# Side-chain substitutions in a minibinder for ribosome-binding factor A

The starting design was a helical minibinder of 91 residues, set against ribosome-binding factor A from Caldilineaceae. All structures and binding effects here came from prediction, and none was measured.

Target: MSTEIRQQRVAELIFEEMSIMLAGELQDPRISLVRVTDVRVSKDLRNVRVFVCHDDETVSRRELLKALQNATSYLRRQLAERLSLRAVPELLFSYDDSPEKAARVQELLRQIAAERAARNAGENA

Starting binder: SSRRYYLNIMYAIMLKVFKEQREKGKIDEEEYREVMRLFFRLLRELRRAELDPEEALKVFEENIEKNAGENPVFAEAMKEGLEFFKEVMKQ

Co-folded model of the target and the binder:
Amino acid sequence: MSTEIRQQRVAELIFEEMSIMLAGELQDPRISLVRVTDVRVSKDLRNVRVFVCHDDETVSRRELLKALQNATSYLRRQLAERLSLRAVPELLFSYDDSPEKAARVQELLRQIAAERAARNAGENA
Amino acid sequence: SSRRYYLNIMYAIMLKVFKEQREKGKIDEEEYREVMRLFFRLLRELRRAELDPEEALKVFEENIEKNAGENPVFAEAMKEGLEFFKEVMKQ
């Protein structure tokens, strides 16, 4: 298996496990509605960079990144265990602030929230 | 790419739906964890396949039907998310 194919397979597995952990396995309330948008793994598999965004408007980007930094040791151990890695990779988080992705997704989520609020109000009236 | 934009929207919608179901007590923590694992496994497969949005939607619908008996919590949650996704995509 080529080095590039191995890097891609490991990145896909990290994407899955990291997405699951950030979606609901951490107790920190600042880690809320976090999406993993990309995972990049170095050729030697020792360095992992996880790109994230989030859709909880009550949490700033800075608060989210601080929470992820505080959780890094735990997340590294979980990745090593879940993926049976020989070495625990260094783990770095970066915020994905692509304007197109952030603007359209947040507008859609606002639309959904407004529709649900209107429906619930009609039911309770 | 345009082929992954729709999967990103589905991802965002499903996270919100699953979080709300947990907050309302419709699913407990163990059910939530299982629902997330099934969803992210499916999402990983769809990202790898690079399907267009209509093909991806069909795969989601088929997955819901296949899981309706064994994983009704997952199937119901996915149905709710897909209803919002379809409504958004009409525009």
């Amino acid at each position: 298996m080529s080095t590039e194919i191995r890097q891609q397979r490991v990145a896909e597995l990290i994407f899955e496990e990291m997405s699951i952990m950030l979606a609901g396995e951490l107790q920190d309330p600042r880690i809320s509605l976090v999406r993993v948008t990309d995972v990049r793994v170095s050729k030697d598999l020792r360095n992992v960079r996880v790109f994230v965004c989030h859709d909880d408007e009550t949490v700033s980007r800075r608060e989210l990144l601080k929470a992820l930094q505080n959780a890094t040791s735990y997340l590294r151990r979980q990745l090593a265990e879940r993926l049976s890695l020989r070495a625990v990779p260094e783990l770095l988080f970066s915020y994905d602030d692509s304007p197109e992705k952030a603007a359209r997704v947040q507008e859609l989520l606002r639309q959904i929230a407004a529709e649900r609020a209107a429906r619930n109000a009609g039911e309770n009236a | 790419s345009s082929r992954r934009y729709y999967l990103n929207i589905m991802y965002a919608i499903m996270l919100k739906v699953f979080k709300e179901q947990r907050e309302k007590g419709k699913i407990d923590e163990e059910e939530y964890r299982e629902v997330m694992r099934l969803f992210f496994r499916l999402l990983r497969e769809l990202r790898r396949a690079e399907l267009d949005p209509e093909e991806a939607l069909k795969v989601f619908e088929e997955n819901i039907e296949k899981n309706a008996g064994e994983n009704p919590v997952f199937a119901e949650a996915m149905k709710e998310g897909l209803e919002f996704f379809k409504e958004v995509m009409k525009q």

The binder's first helix lay against the target's strand at Arg35 and its helix at Leu108 and Ile112, where the binder's fourth helix also rested. The binder's second helix ran along the target from Glu12 to Glu25, mixing nonpolar contacts with salt bridges. This design served as the first lead.

## Candidate 1: L15F

The binder's Leu15 rested against the target's Leu33 and Arg35. Following L15F, predicted binding was far weaker than for the current lead. No reliable complex emerged, perhaps because the site could not accommodate a rigid ring.

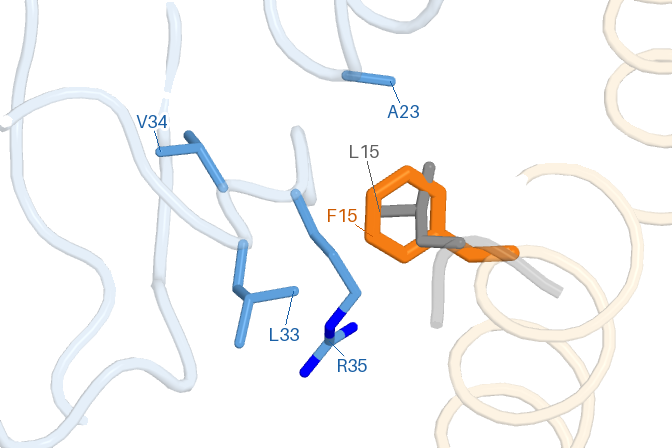
L15F beside target Ala23, Leu33, Val34 and Arg35, with the old side chain gray, the new one orange and target residues blue. Each close-up shows one of several predicted models, with close polar atoms joined by dashes; the description keeps to bonds found in a majority of the models.

## Candidate 2: L43R

The binder's Leu43 touched the target's Phe15. L43R was predicted to be strongly affinity-reducing. The binder found no convincing placement, possibly because a charged group suited this nonpolar contact poorly.

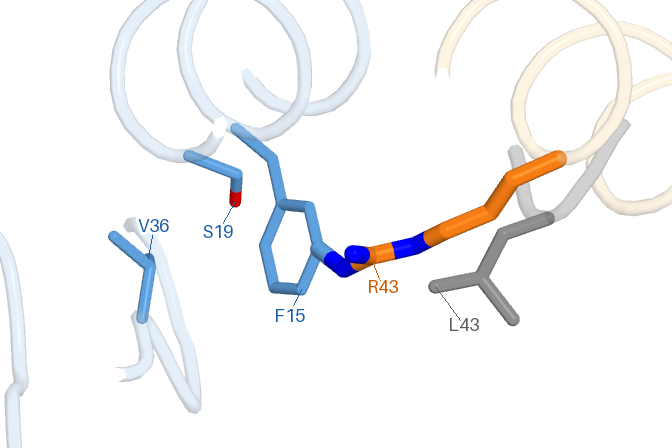
L43R beside target Phe15, Ser19 and Val36.

## Candidate 3: F40L

The binder's Phe40 covered the target's Ser19, Ile20 and Ala23. With F40L, the current lead was outperformed in predicted binding, and the substitution was carried forward.

Leu40 sat against the target's Glu16 and Ser19, while the binder's Leu15 reached target Ala23 and its Met36 reached target Ile20. The smaller side chain may have let its neighbors settle more closely.

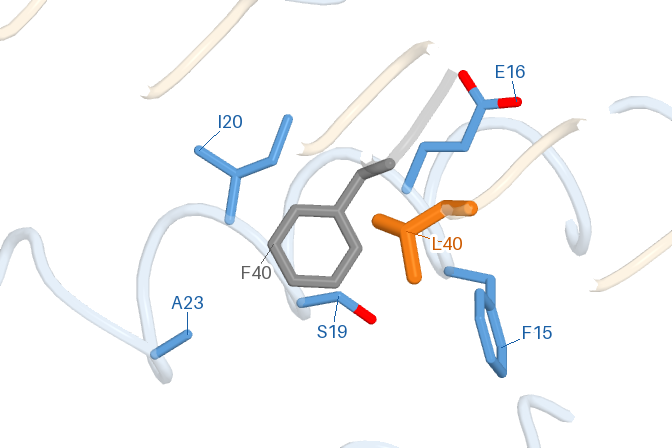
F40L beside target Phe15, Glu16, Ser19, Ile20 and Ala23.

## Candidate 4: Q91V

Gln91, the binder's terminal residue, grazed the target's Gln111. When the binder took on Q91V, predicted binding hardly changed, so the lead stayed. Valine made no lasting contact, suggesting that the original touch mattered little.

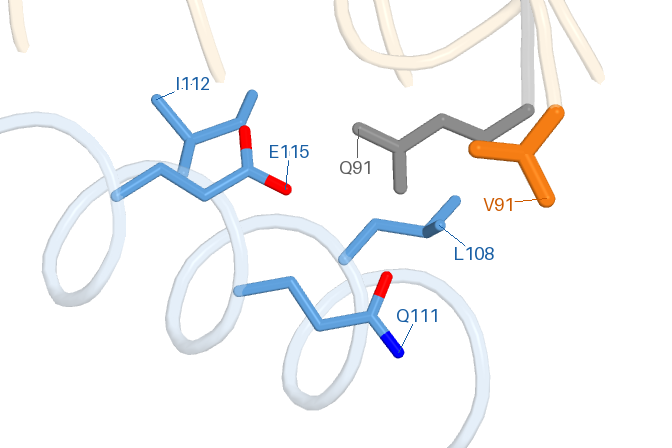
Q91V beside target Leu108, Gln111, Ile112 and Glu115.

## Candidate 5: I9H and A12G

In the binder's first helix, Ile9 met the target's Leu108 and Ala12 met its Arg35. Together, I9H and A12G appeared to leave predicted affinity lower.

His9 had no stable contact, and Gly12 only brushed the target's Arg35 and Asp55. Both substitutions gave up nonpolar contact, and glycine tends to loosen helices, so either could have been responsible.

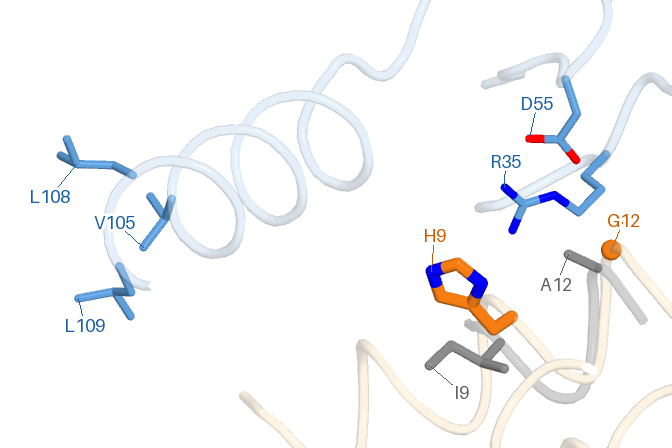
I9H and A12G beside target Arg35, Asp55, Val105, Leu108 and Leu109.

## Candidate 6: Q91Y

The binder's Gln91, in light contact with the target's Gln111, became tyrosine. Following Q91Y, the target was predicted to be bound about as well as by the current lead, which was retained. The ring did settle against Gln111, but contact at a presumably mobile chain end seemed to add little.

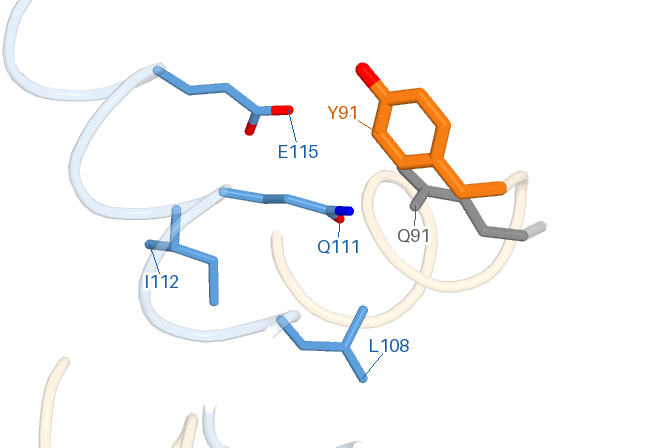
Q91Y beside target Leu108, Gln111, Ile112 and Glu115.

## Candidate 7: R33T and R41K

The binder's Arg33 lay on the target's Ile20 and formed a salt bridge with Glu25, though near the target's positive Arg82. The binder's Arg41 bridged to target Glu16. R33T with R41K was predicted to be strongly affinity-reducing.

Thr33 scarcely reached Ile20 or Glu25, and Lys41 still touched Glu16 but without the bridge. Losing both charge pairs probably hurt, although their shares could not be separated.

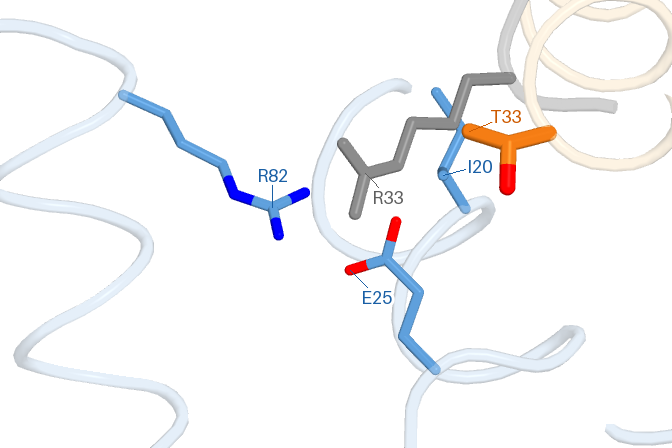
R33T beside target Ile20, Glu25 and Arg82.

## Candidate 8: L15Q and L40F

The binder's Leu15 touched target Ala23 and Arg35, and its Leu40 touched target Glu16 and Ser19. Against L15Q with L40F, the current lead was by far the better predicted binder.

Gln15 kept Ala23 and hydrogen-bonded to the backbone of target Val34, while Phe40 lay on target Phe15, Ser19 and Ile20. Restoring phenylalanine undid an earlier gain, and placing a polar amide in a largely nonpolar site may have deepened the loss.

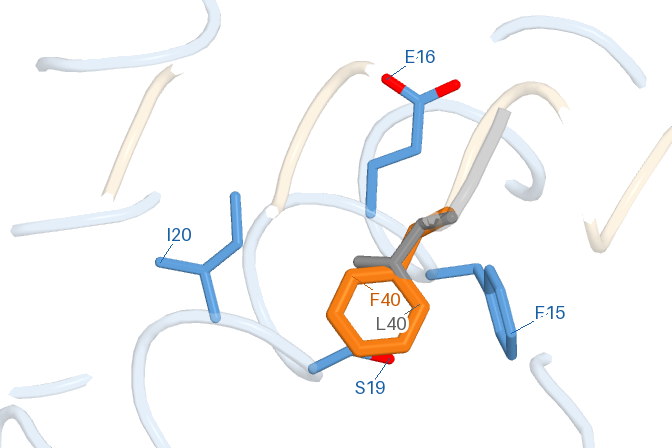
L40F beside target Phe15, Glu16, Ser19 and Ile20.

## Candidate 9: R4K and R33I

The binder's Arg4 skimmed the target's Lys101, while its Arg33 engaged target Ile20 and Glu25. When the binder took on R4K and R33I, the result was a predicted loss of binding.

Lys4 made no persistent contact, and Ile33 kept Ile20 but could not pair with Glu25. As with threonine there, binder Arg22 and Tyr32 lost their hydrogen bonds to the backbone of target Gly24. Arg33 may have steadied this region, though it was never substituted alone.

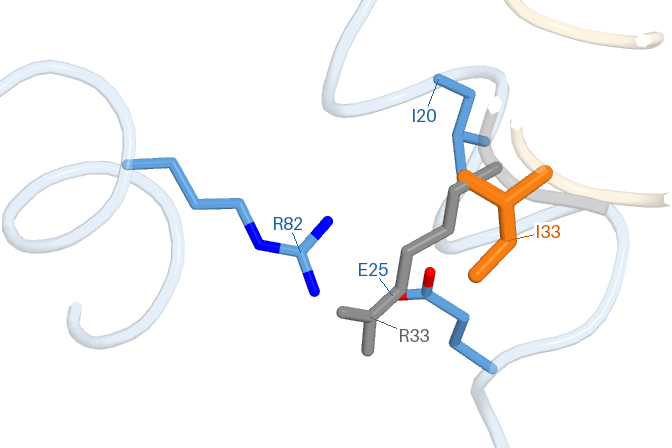
R33I beside target Ile20, Glu25 and Arg82.

## Candidate 10: R37M and E83W

The binder's Arg37 paired with the target's Glu17 and leaned on Ile20, whereas binder Glu83 had no regular partner on the target. R37M with E83W appeared to leave predicted affinity far lower.

No dependable binding arrangement was found. Removing the salt bridge was one plausible cause, but the bulky tryptophan could also have interfered.

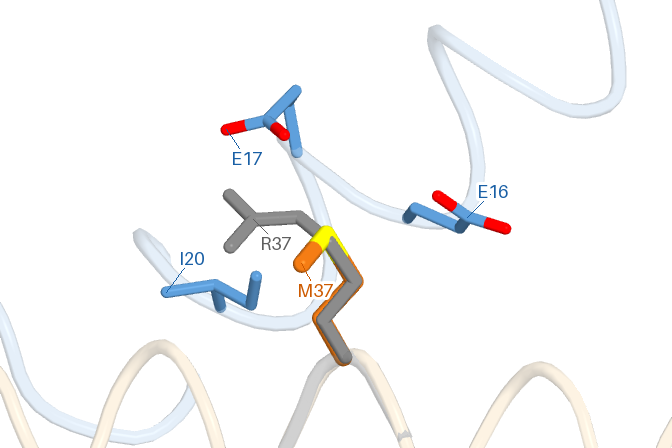
R37M, laid onto the earlier design's pose, beside target Glu16, Glu17 and Ile20.

## Candidate 11: K16R and E29Q

The binder's Lys16 grazed the target's Leu109, and its Glu29 sat near the target's similarly charged Glu25. Following K16R and E29Q, the target was predicted to be bound better than by the current lead. Both were carried forward alongside F40L.

Arg16 only brushed target Leu33 and Leu109, while Gln29 rested on Glu25 and hydrogen-bonded to it. Exchanging repulsion for a hydrogen bond offered a likely explanation, but neither substitution was tested separately.

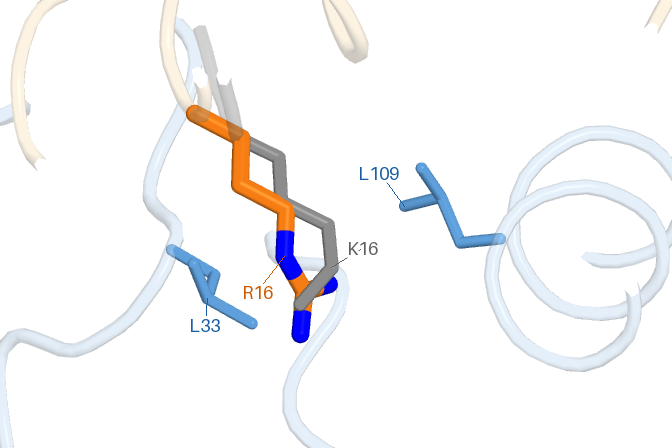
K16R beside target Leu33 and Leu109.

## Candidate 12: L40M

The binder's Leu40 sat against the target's Glu16 and Ser19. L40M was predicted to be affinity-reducing.

Met40 kept Ser19 but, like phenylalanine, touched target Phe15 instead of Glu16. The hydrogen bond from binder Gln29 to target Glu25 and the salt bridge from binder Arg44 to target Glu12 disappeared. Leucine's shorter, branched shape apparently seated this helix better than either alternative.

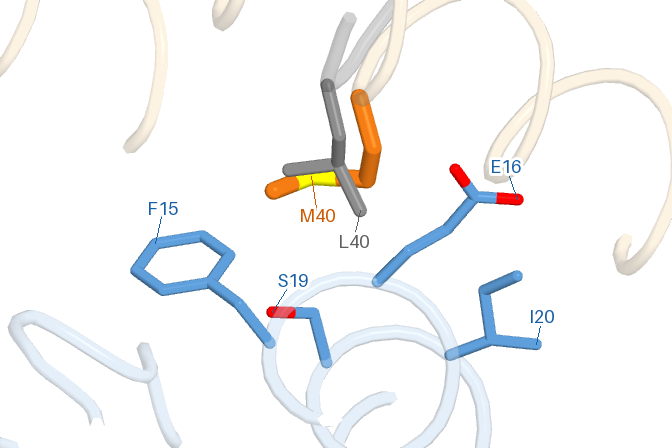
L40M beside target Phe15, Glu16, Ser19 and Ile20.

## Candidate 13: R22L

The binder's Arg22 touched the target's Gly24 and hydrogen-bonded to its backbone. With R22L, the current lead was matched in predicted binding and stayed in place.

Leu22 hardly reached Gly24, but binder Tyr32 moved against that residue and binder Met36 met target Ser19. The lost bond was perhaps dispensable, or offset by these contacts.

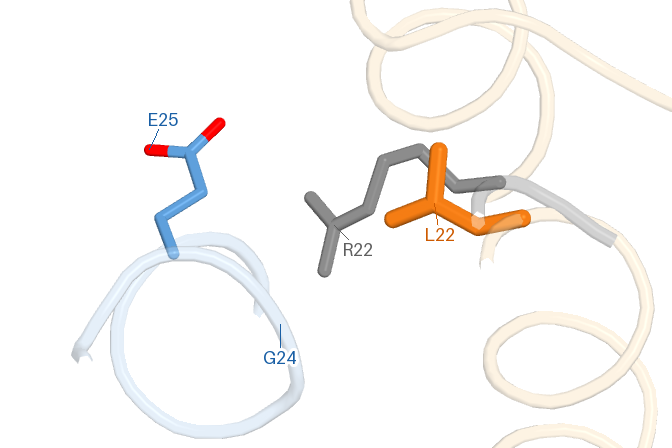
R22L beside target Gly24 and Glu25.

## Candidate 14: L15I and Y32R

The binder's Leu15 touched target Ala23 and Arg35, and its Tyr32 hydrogen-bonded to the backbone of target Ile20 and Gly24. When the binder took on L15I and Y32R, predicted binding was essentially unchanged, and neither was kept.

Ile15 lay against target Leu33 and Arg35. Arg32 preserved the bond to Ile20 and bridged to target Glu25, but binder Gln29 lost its hydrogen bond to that glutamate, suggesting an even trade.

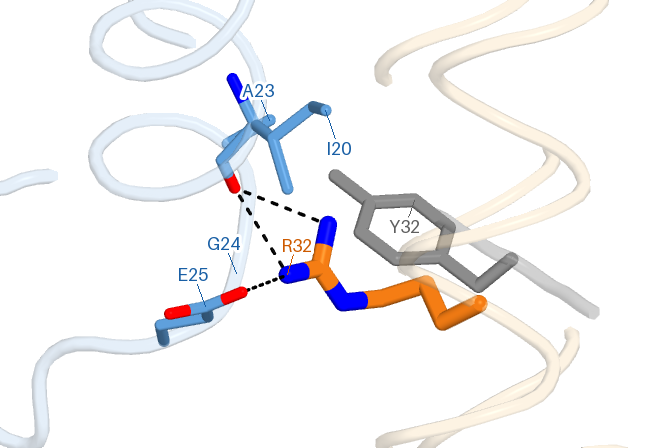
Y32R beside target Ile20, Ala23, Gly24 and Glu25.

## Candidate 15: L15I

The binder's Leu15, against target Ala23 and Arg35, became isoleucine with no accompanying substitution. L15I appeared to leave predicted affinity where it was, so the lead stood.

Ile15 held both contacts and added target Leu33, while binder Arg44 lost its bridge to target Glu12. Position 15 seemed to accept either aliphatic residue of this size.

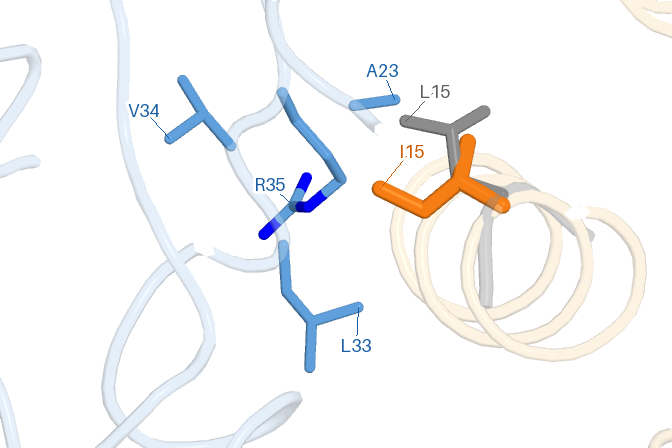
L15I beside target Ala23, Leu33, Val34 and Arg35.

## Candidate 16: K19H and F84L

The binder's Lys19 lightly touched target Ala23, and its Phe84 lay against target Arg116. Following K19H and F84L, predicted binding was weaker than for the current lead.

His19 met target Leu33 and Leu84 retained Arg116, but binder Ile9 and Ile13 lost hold of target Leu108 and Ile112. Either substitution might have shifted the first helix away from this nonpolar patch.

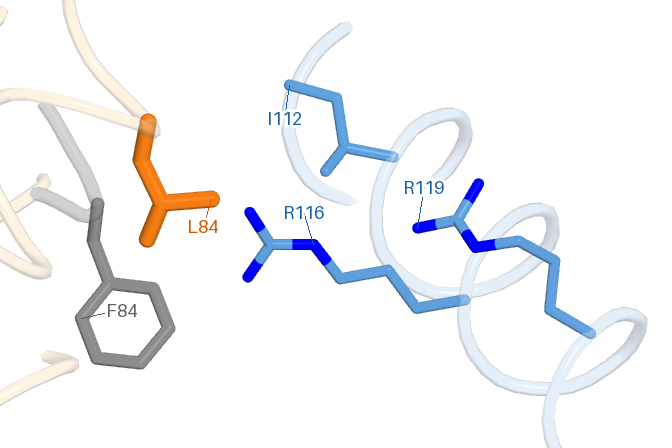
F84L beside target Ile112, Arg116 and Arg119.

## Candidate 17: Y32R

The binder's Tyr32 rested on target Ile20 and bonded to the backbone of Ile20 and Gly24. On its own, Y32R was predicted to be affinity-neutral, and it was not adopted.

Arg32 again bridged to target Glu25, while binder Gln29 moved its hydrogen bond from Glu25 to the backbone of Gly24. The two binder residues may have competed for one partner.

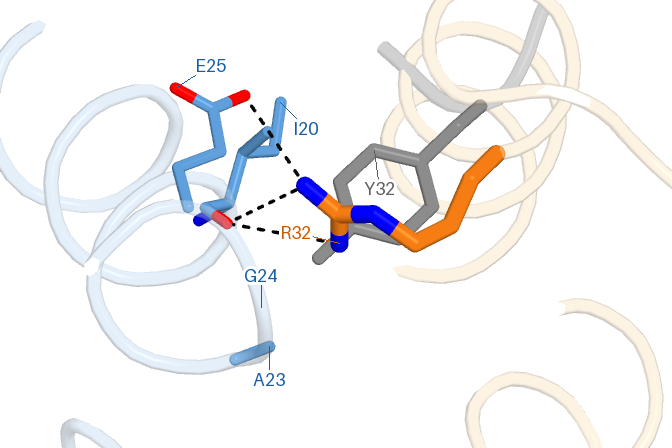
Y32R beside target Ile20, Ala23, Gly24 and Glu25.

## Candidate 18: E87P

The binder's Glu87, in the fourth helix, formed a salt bridge with target Arg119 but lay near target Glu115. With E87P, the current lead was matched in predicted binding and was kept.

Pro87 made no consistent contact, and binder Val88 lost target Ile112. Removing an attraction and a repulsion together may have balanced out, and proline was perhaps tolerable so near the helix's end.

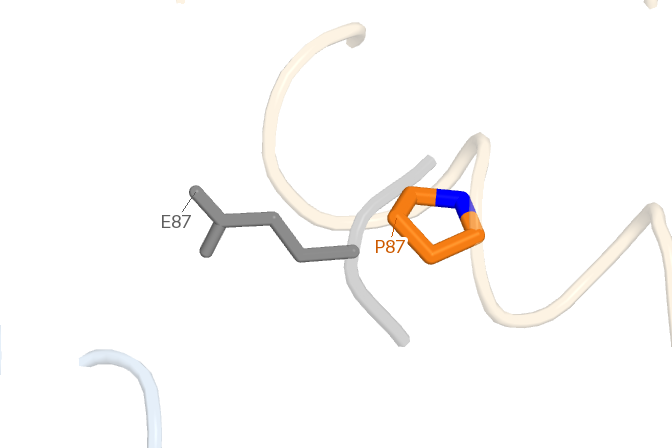
E87P, with the old binder laid onto the new pose and no target residue close enough to be drawn.

## Candidate 19: N8D and L15I

The binder's Asn8 touched target Lys101, and its Leu15 touched target Ala23 and Arg35. When the binder took on N8D and L15I, predicted binding remained about the same, and the lead stayed.

Ile15 again added target Leu33. Asp8 only grazed target Arg35 and Lys101 and formed no salt bridge, suggesting that nearby opposite charge was not enough.

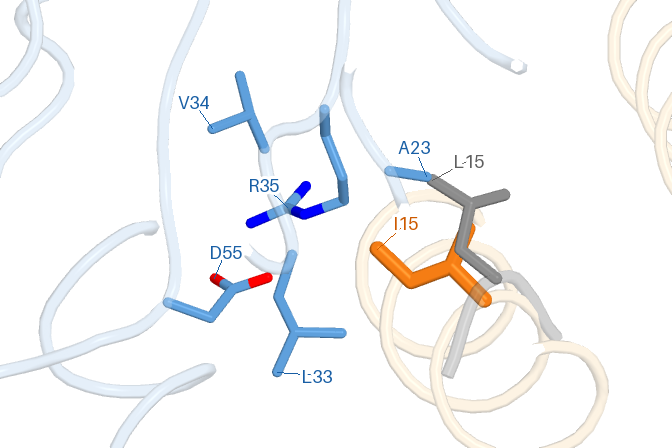
L15I beside target Ala23, Leu33, Val34, Arg35 and Asp55.

## The resulting design

The best design carried K16R, E29Q and F40L. It had a confidently modelled interface and was predicted to bind far better than the starting design.

Final binder: SSRRYYLNIMYAIMLRVFKEQREKGKIDQEEYREVMRLFLRLLRELRRAELDPEEALKVFEENIEKNAGENPVFAEAMKEGLEFFKEVMKQ

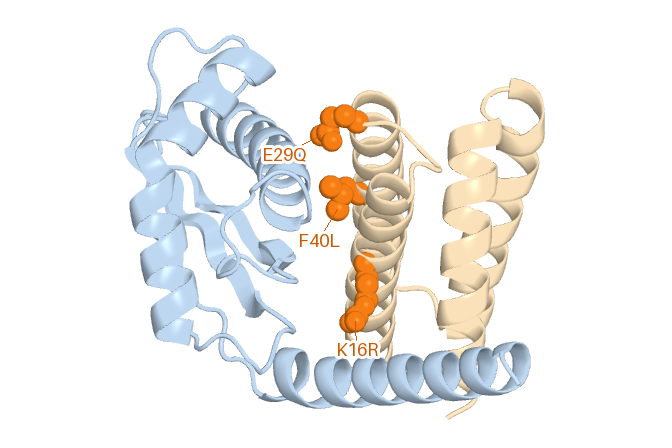
The whole final complex, with the target pale blue, the binder pale orange and the side chains that differ from the start as orange spheres.

## What this target wants

The predictions favored medium-sized aliphatic side chains at the heart of the interface. Binder position 40 did best with leucine against target Glu16 and Ser19, and position 15 accepted leucine or isoleucine against target Ala23 and Arg35. Phenylalanine at either, methionine at 40 and arginine in place of Leu43 were disfavored.

Along the target's acidic Glu16, Glu17 and Glu25, the predictions favored keeping binder Arg41, Arg37 and Arg33, with neutral Gln29 instead of glutamate. They also favored keeping binder Ile9, Ala12 and Phe84 against target Leu108, Arg35 and Arg116, respectively. All of this evidence came from paired substitutions, so individual contributions remained uncertain.

Binder Tyr11 hydrogen-bonded to target Ser19 and the backbone of Val36 in both the starting and final designs, but was never varied. Binder positions 8, 22, 32, 87 and 91 tolerated the replacements tried, and an extra contact there brought no predicted gain.